Nanobody variants against a head-tail adaptor protein

The target is the head-tail adaptor protein from Streptomycetaceae.

Target sequence: MALFNDQIEIHRAPLVTDDYGKHRDWDNATVVWSGRGAGVPYRRTEKPDEATRETSVRRATCYLPGDVAVDSADRILFQGRAWSPEGDAWKWKLGSRQYTMLNVRTVTK

Starting nanobody, numbered sequentially like the target: QLQLVESGGGLVQAGGSMRLSCAASRNIEVMGLGWHRQAPGKQRELVAKILLDLTDYADSVKGRFTISRDNTKNTVYLQMNSLKVEDTAVYYCAADLFGSKAPYWGQGTQVTVSS

The predicted pose of the binder on its target:
């Protein structure tokens, strides 16, 4: 069982427009959230219907205390890796506490 | 798809104990899981929830019911002790999966507590 022991940061790069079009300016990214949470890796690639068994893509579910706003272009940093959101964040109440959950996949380098 | 199958219900005397099981067709480690119940003529109500190691209970069952899970068996449990006639209901397993907009539900298992 994973406890809320992972140090997690969410980084956001501004969207800029230049001569080459729109892109994310990672040189000017900021940390928009930082705290302890839980990152729980899982094996979605165990299914035979995965298109690319050779990919090194890892997937996880990230649990953040509170109502955390996550942009689809954000990078989530935990467990020594950079991750990208995969789908919408989900909110879940447990008694008086709220958690933000989101599925993430590794950033391809 | 996720499938949830409840078992373990039946008839029990007041003061007795019973354990419900909910077998999932997929890995449950990352899911929000819970038990709900519906008595005849009443609305379905939350009984217990579990997220990772964190638990929460309806006031009416605190101290008597315990939710737990076994990730290696993809199974969530509800241990019910000191049962009362008021606990008579159909008990449903529920799971929240990967940002789905609505929880997945099992078919339910009947618990009848006789005096």
């Amino acid at each position: 069982m994973a406890l809320f022991n992972d140090q997690i940061e969410i980084h956001r790069a501004p969207l800029v427009t230049d001569d080459y079009g729109k892109h994310r300016d990672w040189d000017n990214a900021t940390v928009v959230w930082s705290g302890r949470g839980a990152g729980v890796p899982y094996r979605r690639t165990e299914k035979p219907d995965e298109a690319t068994r050779e990919t090194s893509v890892r997937r996880a579910t990230c649990y953040l205390p509170g109502d955390v706003a996550v942009d689809s272009a954000d990078r989530i940093l935990f467990q020594g890796r950079a991750w990208s959101p995969e789908g919408d964040a989900w909110k879940w109440k447990l008694g008086s506490r709220q958690y933000t959950m989101l599925n993430v996949r590794t950033v391809t380098k | 798809q996720l499938q949830l199958v409840e078992s373990g219900g039946g008839l029990v005397q007041a003061g007795g104990s019973m354990r419900l099981s909910c077998a999932a067709s997929r890995n449950i480690e990352v899911m929000g899981l819970g038990w709900h119940r519906q008595a005849p003529g009443k609305q379905r109500e939350l009984v217990a929830k579990i997220l990772l190691d964190l638990t929460d209970y309806a006031d009416s069952v605190k101290g008597r019911f315990t939710i737990s899970r076994d990730n290696t068996k993809n199974t969530v449990y509800l241990q019910m002790n000191s049962l009362k006639v008021e606990d008579t209901a159909v008990y449903y397993c529920a799971a929240d999966l990967f940002g789905s907009k609505a929880p997945y539900w099992g078919q339910g298992t009947q618990v009848t507590v006789s005096s």

All structures here are modelled, and all binding effects are computed from them rather than measured.

1. What do the nanobody mutations L52M and G99A do to the starting design, the first parent? Prediction: Expected affinity falls sharply. In the parent, Leu52 in CDR2 rests against target Phe4 and Tyr63, while Gly99 in CDR3 grazes target Trp90. The variant cannot be placed reliably, so its contacts are unknown.

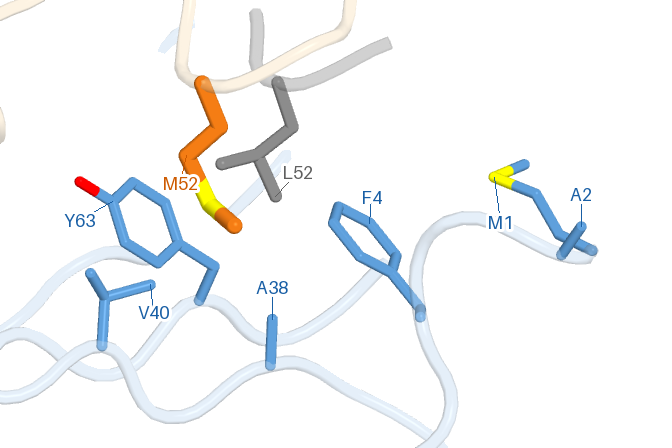
L52M near target Phe4 and Tyr63, with the old side chain gray, the new one orange and target residues blue. Here and below, any dashes link polar atoms that lie close in one sampled model; the text goes by what most predictions agree on, which may be fewer bonds.

2. How does the combination L52M, L97D and G99A fare? Prediction: It greatly underperforms the parent in silico. Leu97 in CDR3 has no stable target contact, and putting a carboxylate there does not rescue the other two mutations. The binding mode is again uncertain.

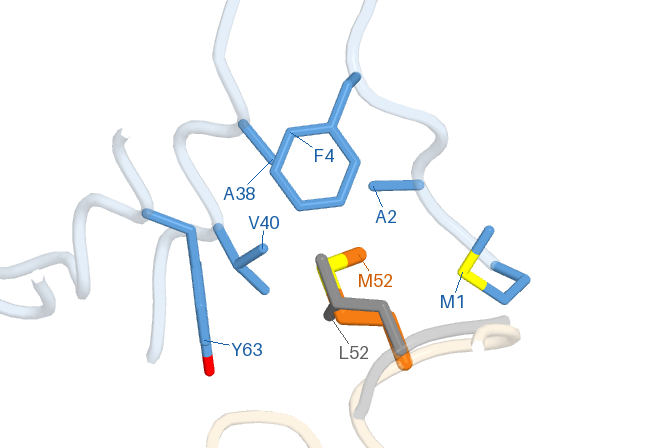
L52M overlaid on the parent's pose, near target Phe4, Val40 and Tyr63.

3. What if L52M is paired with S100L? Prediction: Modelled binding weakens greatly. Ser100 in CDR3 only brushes target Trp90. Leucine offers more nonpolar surface, but no dependable complex shows where it goes.

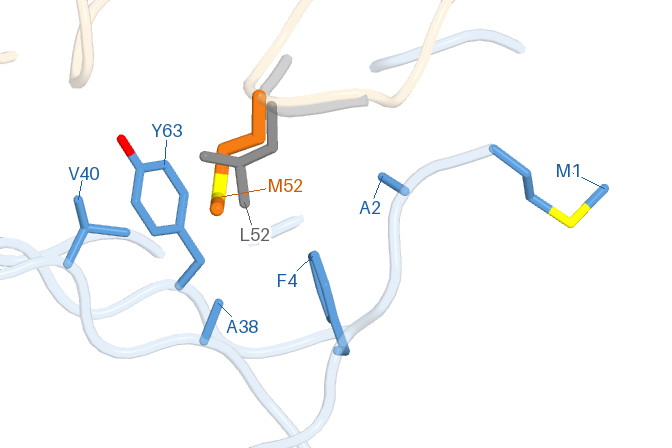
L52M beside target Met1, Phe4 and Tyr63.

4. What follows from G99A with S100L? Prediction: Computed affinity decreases steeply, even with Leu52 intact. Both mutations enlarge small CDR3 residues at the edge of target Trp90. This may disturb the loop, though the variant's placement is too uncertain to tell.

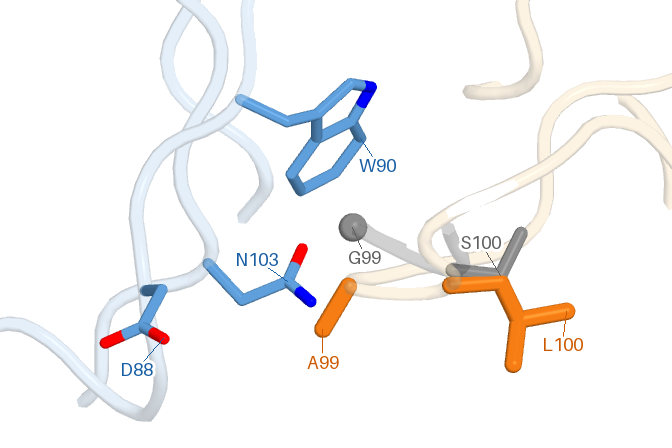
G99A and S100L near target Asp88, Trp90 and Asn103.

5. How do K49F and G99L affect binding? Prediction: They are expected to reduce affinity greatly. Lys49 in CDR2 lies against target Trp92 and hydrogen-bonds to the backbone of target Lys93, a bond a phenylalanine side chain cannot make. With no trustworthy pose, that cost cannot be separated from the added bulk at binder position 99.

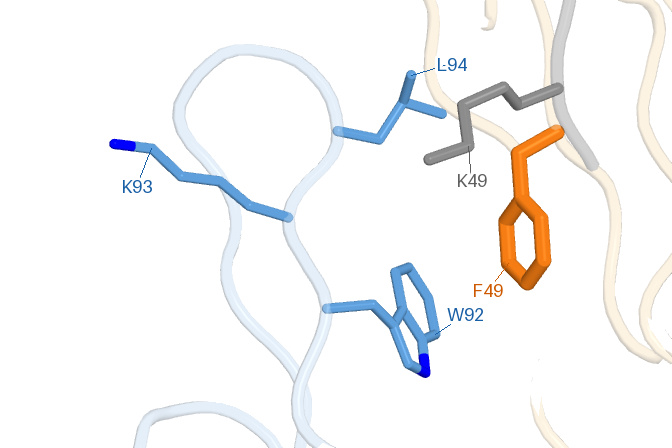
K49F beside target Trp92, Lys93 and Leu94.

6. What is the effect of L33W with G99Y? Prediction: The pair is very harmful in silico. Leu33 in CDR1 skims target Trp92, as binder Gly99 does target Trp90. Large rings may not fit at these margins, but the model settles on no arrangement that would confirm it.

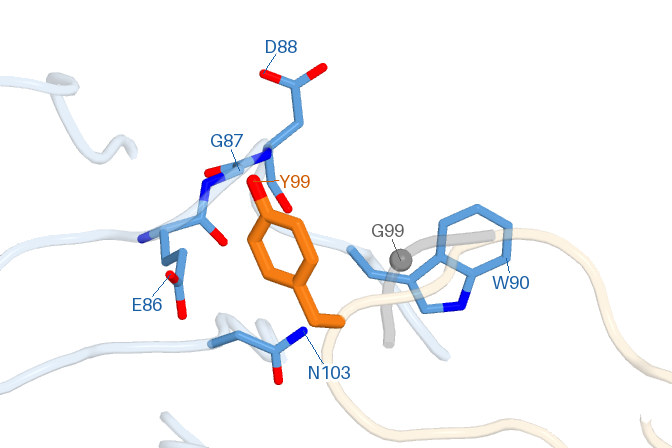
G99Y overlaid on the parent's pose, near target Asp88, Trp90 and Asn103.

7. Where do V30T, M31L and D53G leave the design? Prediction: It underperforms in silico, with no reliable pose. In the parent's CDR1, Val30 contacts target Val40 and Thr61, and Met31 grazes target Tyr63. Asp53 in CDR2 meets target Met1 and Leu3. Glycine removes that side chain, but any of the three mutations could be responsible.

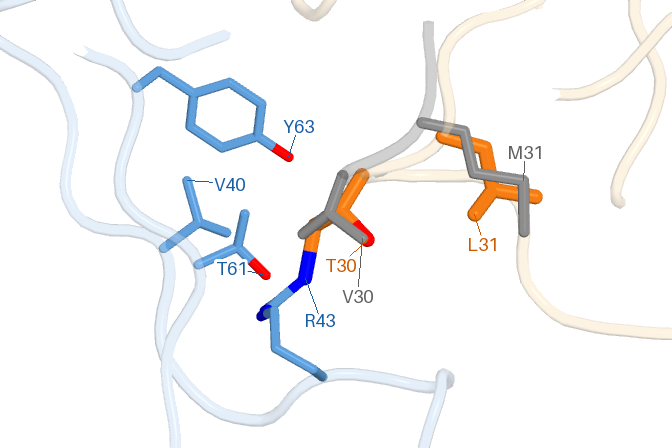
V30T and M31L near target Val40, Thr61 and Tyr63.

8. What happens with L97D and G99A? Prediction: Computed affinity increases, and this design becomes the parent. Asp97 and Ala99 both gain light contact with target Asn103, a plausible polar partner for aspartate. Neighboring Phe98 now sits against target Trp90, Trp92 and Met101 instead of Tyr42, suggesting a better-seated CDR3, although binder Glu29 leaves target Val40 and binder Leu52 leaves target Phe4. Design 2 differs only by L52M, so methionine is predicted to be harmful in this setting.

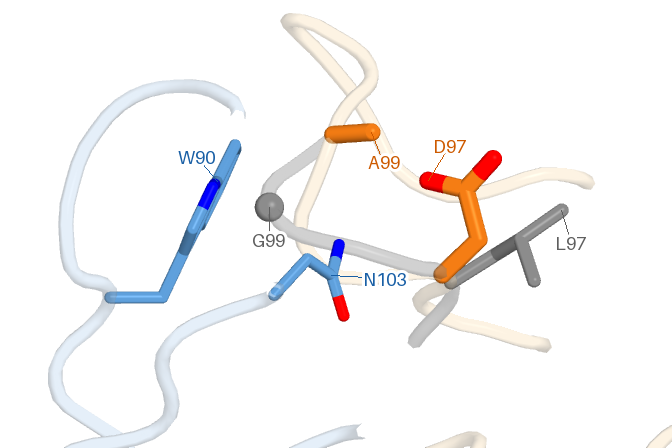
L97D and G99A beside target Trp90 and Asn103.

9. How does this parent respond to V30T, D53G and L54T? Prediction: Modelled binding is much weaker, and the pose is unresolved. Leu54 in CDR2 nestles among target Met1, Phe4, Leu94 and Tyr99. A smaller, polar threonine probably suits that hydrophobic patch less well, though binder Val30 and Asp53 also make contacts that could suffer.

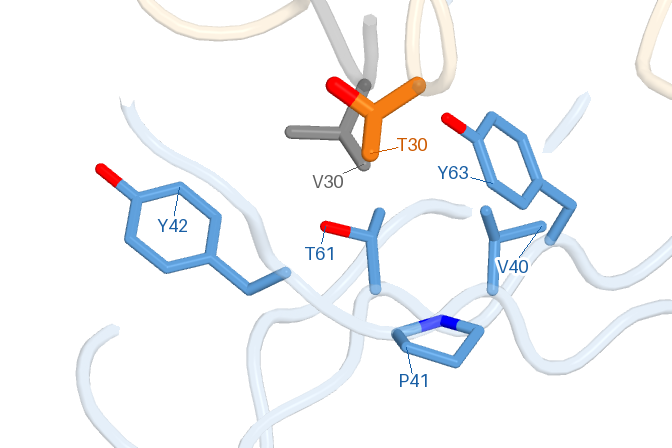
V30T near target Val40, Tyr42, Thr61 and Tyr63.

10. What do A99G and S100G do together? Prediction: They are expected to reduce affinity. Both positions still brush target Trp90, and binder Leu52 regains target Phe4. However, residue 99 loses touch with target Asn103, and binder Asp96 loses its hydrogen bond to target Trp92. Consecutive glycines may leave CDR3 too flexible.

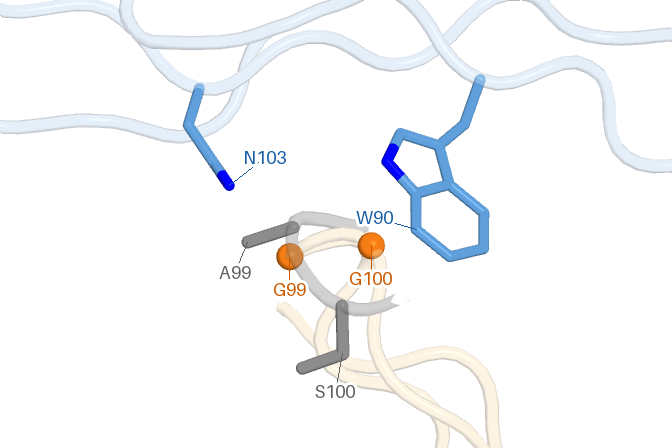
A99G and S100G beside target Trp90 and Asn103.

11. How does a design with F98T and K101F compare? Prediction: It falls far below the parent in silico and cannot be positioned with confidence. Binder Phe98 fits against target Trp90, Trp92 and Met101, with its backbone hydrogen-bonded to target Asn103, whereas binder Lys101 only skims target Trp90. Losing the ring at 98 is the likelier cause, though it is not tested alone.

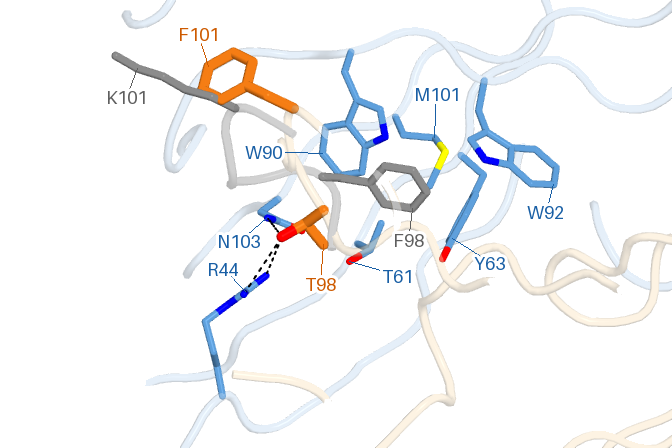
F98T and K101F near target Trp90, Trp92, Met101 and Asn103.

12. What comes of V30T with M31L? Prediction: Expected affinity decreases sharply. Thr30 keeps valine's contacts with target Val40 and Thr61 and the backbone hydrogen bond to target Tyr63, but loses target Tyr42. Leu31 grazes that same Tyr63, as methionine does. These small differences do not explain so large a drop.

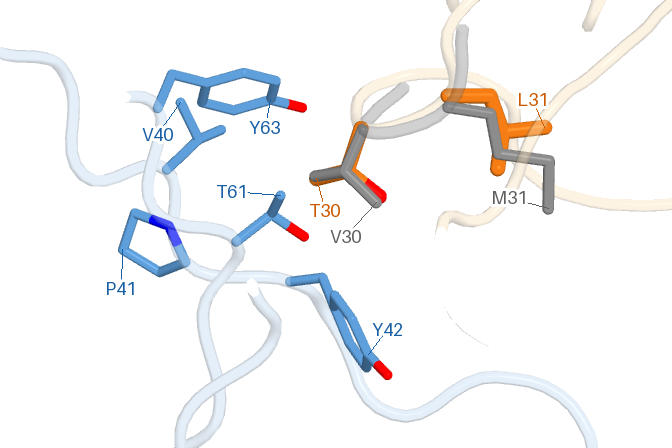
V30T and M31L beside target Val40, Tyr42, Thr61 and Tyr63.

13. How do D56I and F98L fare? Prediction: They weaken modelled binding greatly, leaving no credible pose. Asp56 in CDR2 touches target Leu94 and hydrogen-bonds to the backbone of target Gly95. Isoleucine has no polar side chain for that bond, and leucine at binder position 98 may fill the space beside the target's tryptophans less well than a flat ring.

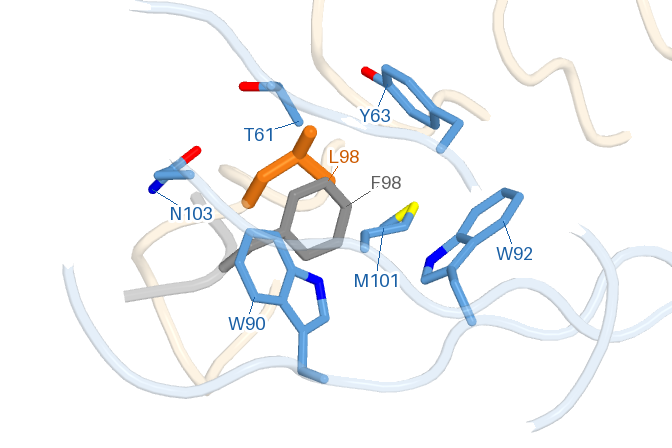
F98L near target Trp90, Trp92 and Met101.

14. What about T55W with D56Q? Prediction: Computed affinity drops steeply. Thr55 in CDR2 lies at the fringe of target Leu94 and Arg97. Tryptophan adds considerable bulk there, while the longer, neutral glutamine may miss aspartate's bond to target Gly95. Both ideas are tentative because the new interface is undefined.

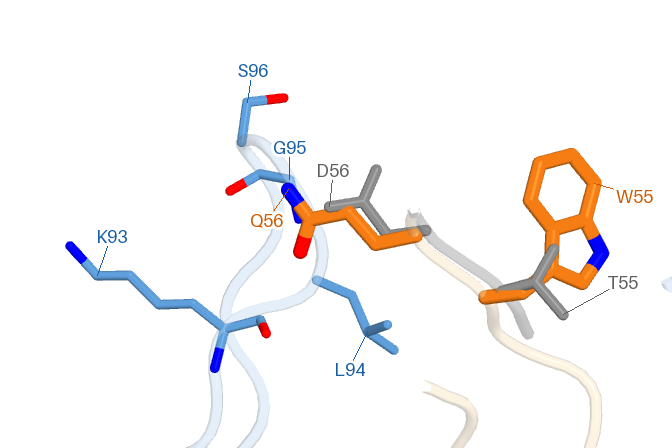
T55W and D56Q overlaid on the parent's pose, near target Leu94 and Gly95.

15. What results from V30T and A99G? Prediction: The design outperforms the parent in silico and replaces it. Thr30, similar in shape to valine, retains target Val40, Tyr42 and Thr61 and the backbone bond to target Tyr63. Gly99 still brushes target Trp90 and Asn103, while binder Asp96 loses its bond to target Trp92. The contacts do not account for the gain. Each mutation fares poorly with other partners, which casts suspicion on S100G in design 10 and M31L in design 12.

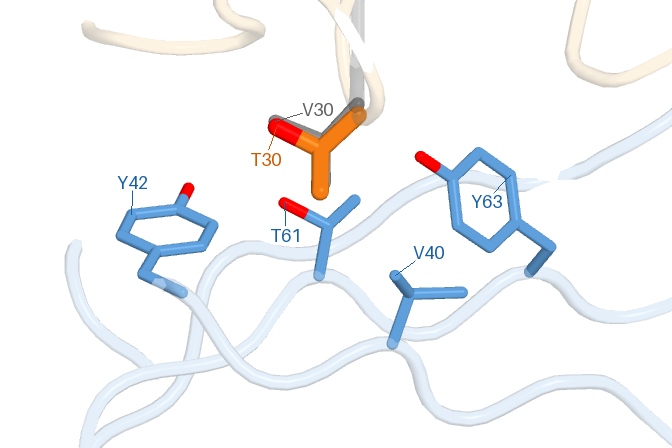
V30T beside target Val40, Tyr42, Thr61 and Tyr63.

16. How does binding change with K49S and D56G? Prediction: Expected affinity is greatly reduced. The shortened residues hardly reach the target stretch from Trp92 to Gly95, and the hydrogen bonds to its Lys93 and Gly95 backbone disappear. Binder Asp97 also loses a backbone bond to target Asn103. New packing by binder Leu52, Asp53 and Asp96 does not compensate, suggesting that the polar anchors matter more.

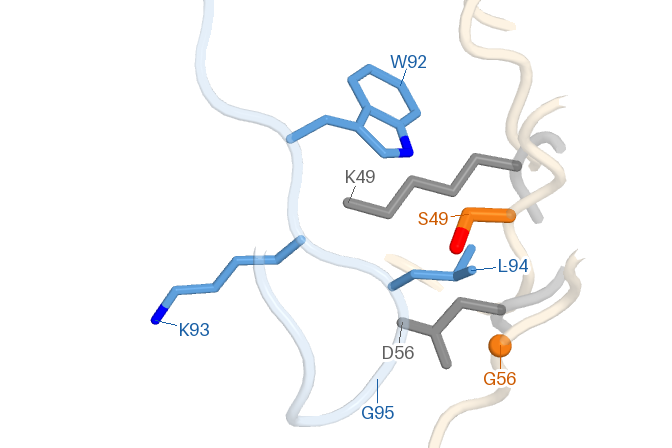
K49S and D56G near target Trp92, Lys93, Leu94 and Gly95.

17. What is the outcome of G32L, L33F and L51I? Prediction: The set is very harmful in silico and yields no dependable complex. Leu51 in CDR2 is surrounded by target Tyr63, Trp92, Leu94, Tyr99 and Met101, where isoleucine's different branching may fit poorly. Enlarging binder Gly32 and Leu33 could also crowd target Trp92, which both lightly touch.

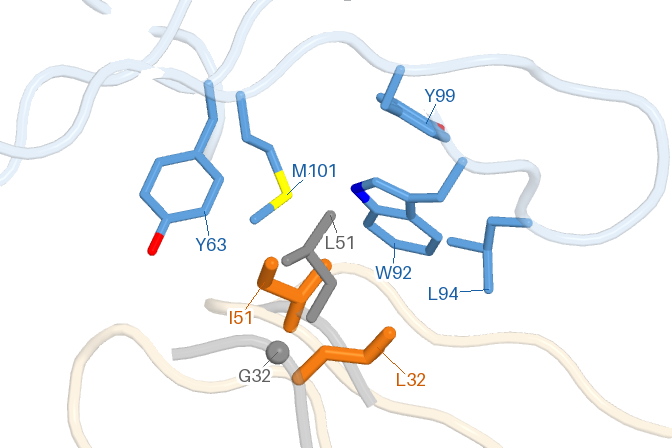
L51I and G32L near target Tyr63, Trp92, Tyr99 and Met101.

18. What do L52M, S100L and P103S bring? Prediction: Modelled binding strengthens, making this the parent. Met52 keeps target Tyr63 and trades target Leu3 for Met1 and Phe4. In CDR3, Leu100 reaches target Glu46, and Ser103 grazes target Trp90, whereas proline has no steady contact. The pose shifts: binder Glu29 and Thr30 gain target Met1, while binder Thr30, Leu51 and Asp97 lose their links to target Thr61, Leu94 and Asn103, respectively. Since L52M with S100L underperforms in design 3, removing the rigid proline, or having Thr30 and Asp97 present, may be what accommodates them.

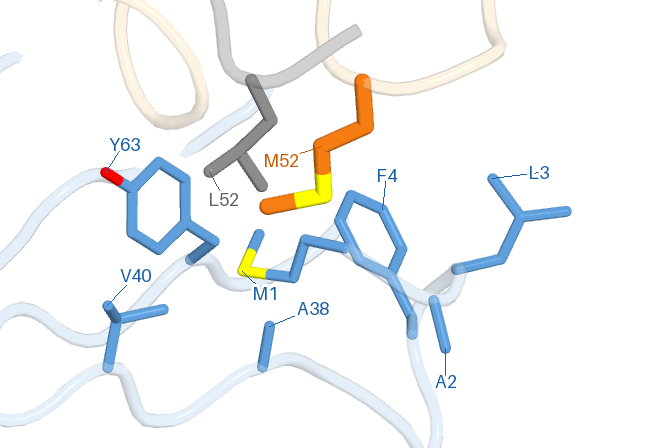
L52M beside target Met1, Leu3, Phe4 and Tyr63.

19. How do G32I and L54Y perform? Prediction: Computed affinity decreases greatly, so the parent stays. Binder Gly32 lies just within reach of target Trp92, and binder Leu54 leans on target Leu94. Either larger side chain might crowd the interface, but no reliable pose shows which.

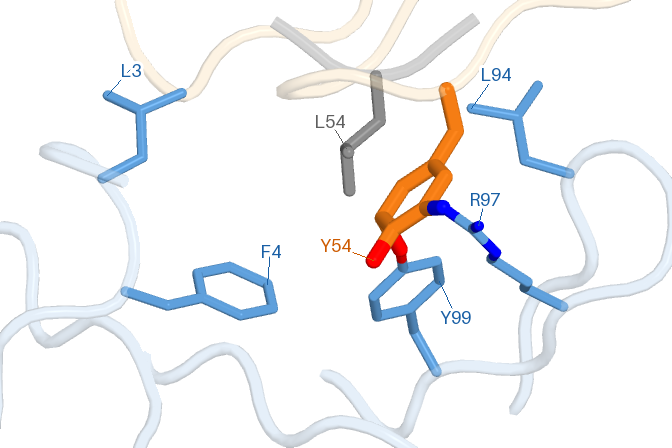
L54Y near target Phe4, Leu94, Arg97 and Tyr99.

Design 18 is the best overall. It carries V30T, L52M, L97D, S100L and P103S, has a confidently modelled interface, and far outperforms the start in silico.

Final sequence: QLQLVESGGGLVQAGGSMRLSCAASRNIETMGLGWHRQAPGKQRELVAKILMDLTDYADSVKGRFTISRDNTKNTVYLQMNSLKVEDTAVYYCAADDFGLKASYWGQGTQVTVSS

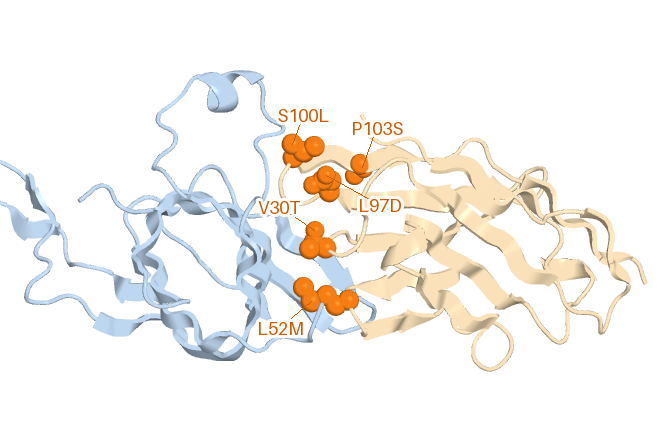
The final complex, with the target pale blue, the binder pale orange and side chains that differ from the start as orange spheres.

The predictions favor a hydrophobic center made of binder Leu51 and Phe98, which together cover target Tyr63, Trp90, Trp92, Tyr99 and Met101. Binder Met52 and Leu54 extend it toward target Phe4 and Leu94. Around it, they favor polar side chains able to reach hydrogen-bond partners: binder Lys49, Asp56, Glu29 and Lys101 bond to the target backbone at Lys93, Gly95, Met1 and Asp88, respectively, and binder Asp96 bonds to target Trp92.

Compact residues appear to suit binder positions 30 and 99, whose backbones bond to target Tyr63 and Asn103, and every improved design carries binder Asp97. The predictions disfavor designs that add bulk at binder positions 32, 33 or 55, go beyond alanine at 99, put glycine at both 99 and 100, or replace Met31, Lys49, Leu51, Leu54, Asp56 or Phe98. These mutations all come in combinations, so each is best judged with its neighbors, as the opposite outcomes with L52M show.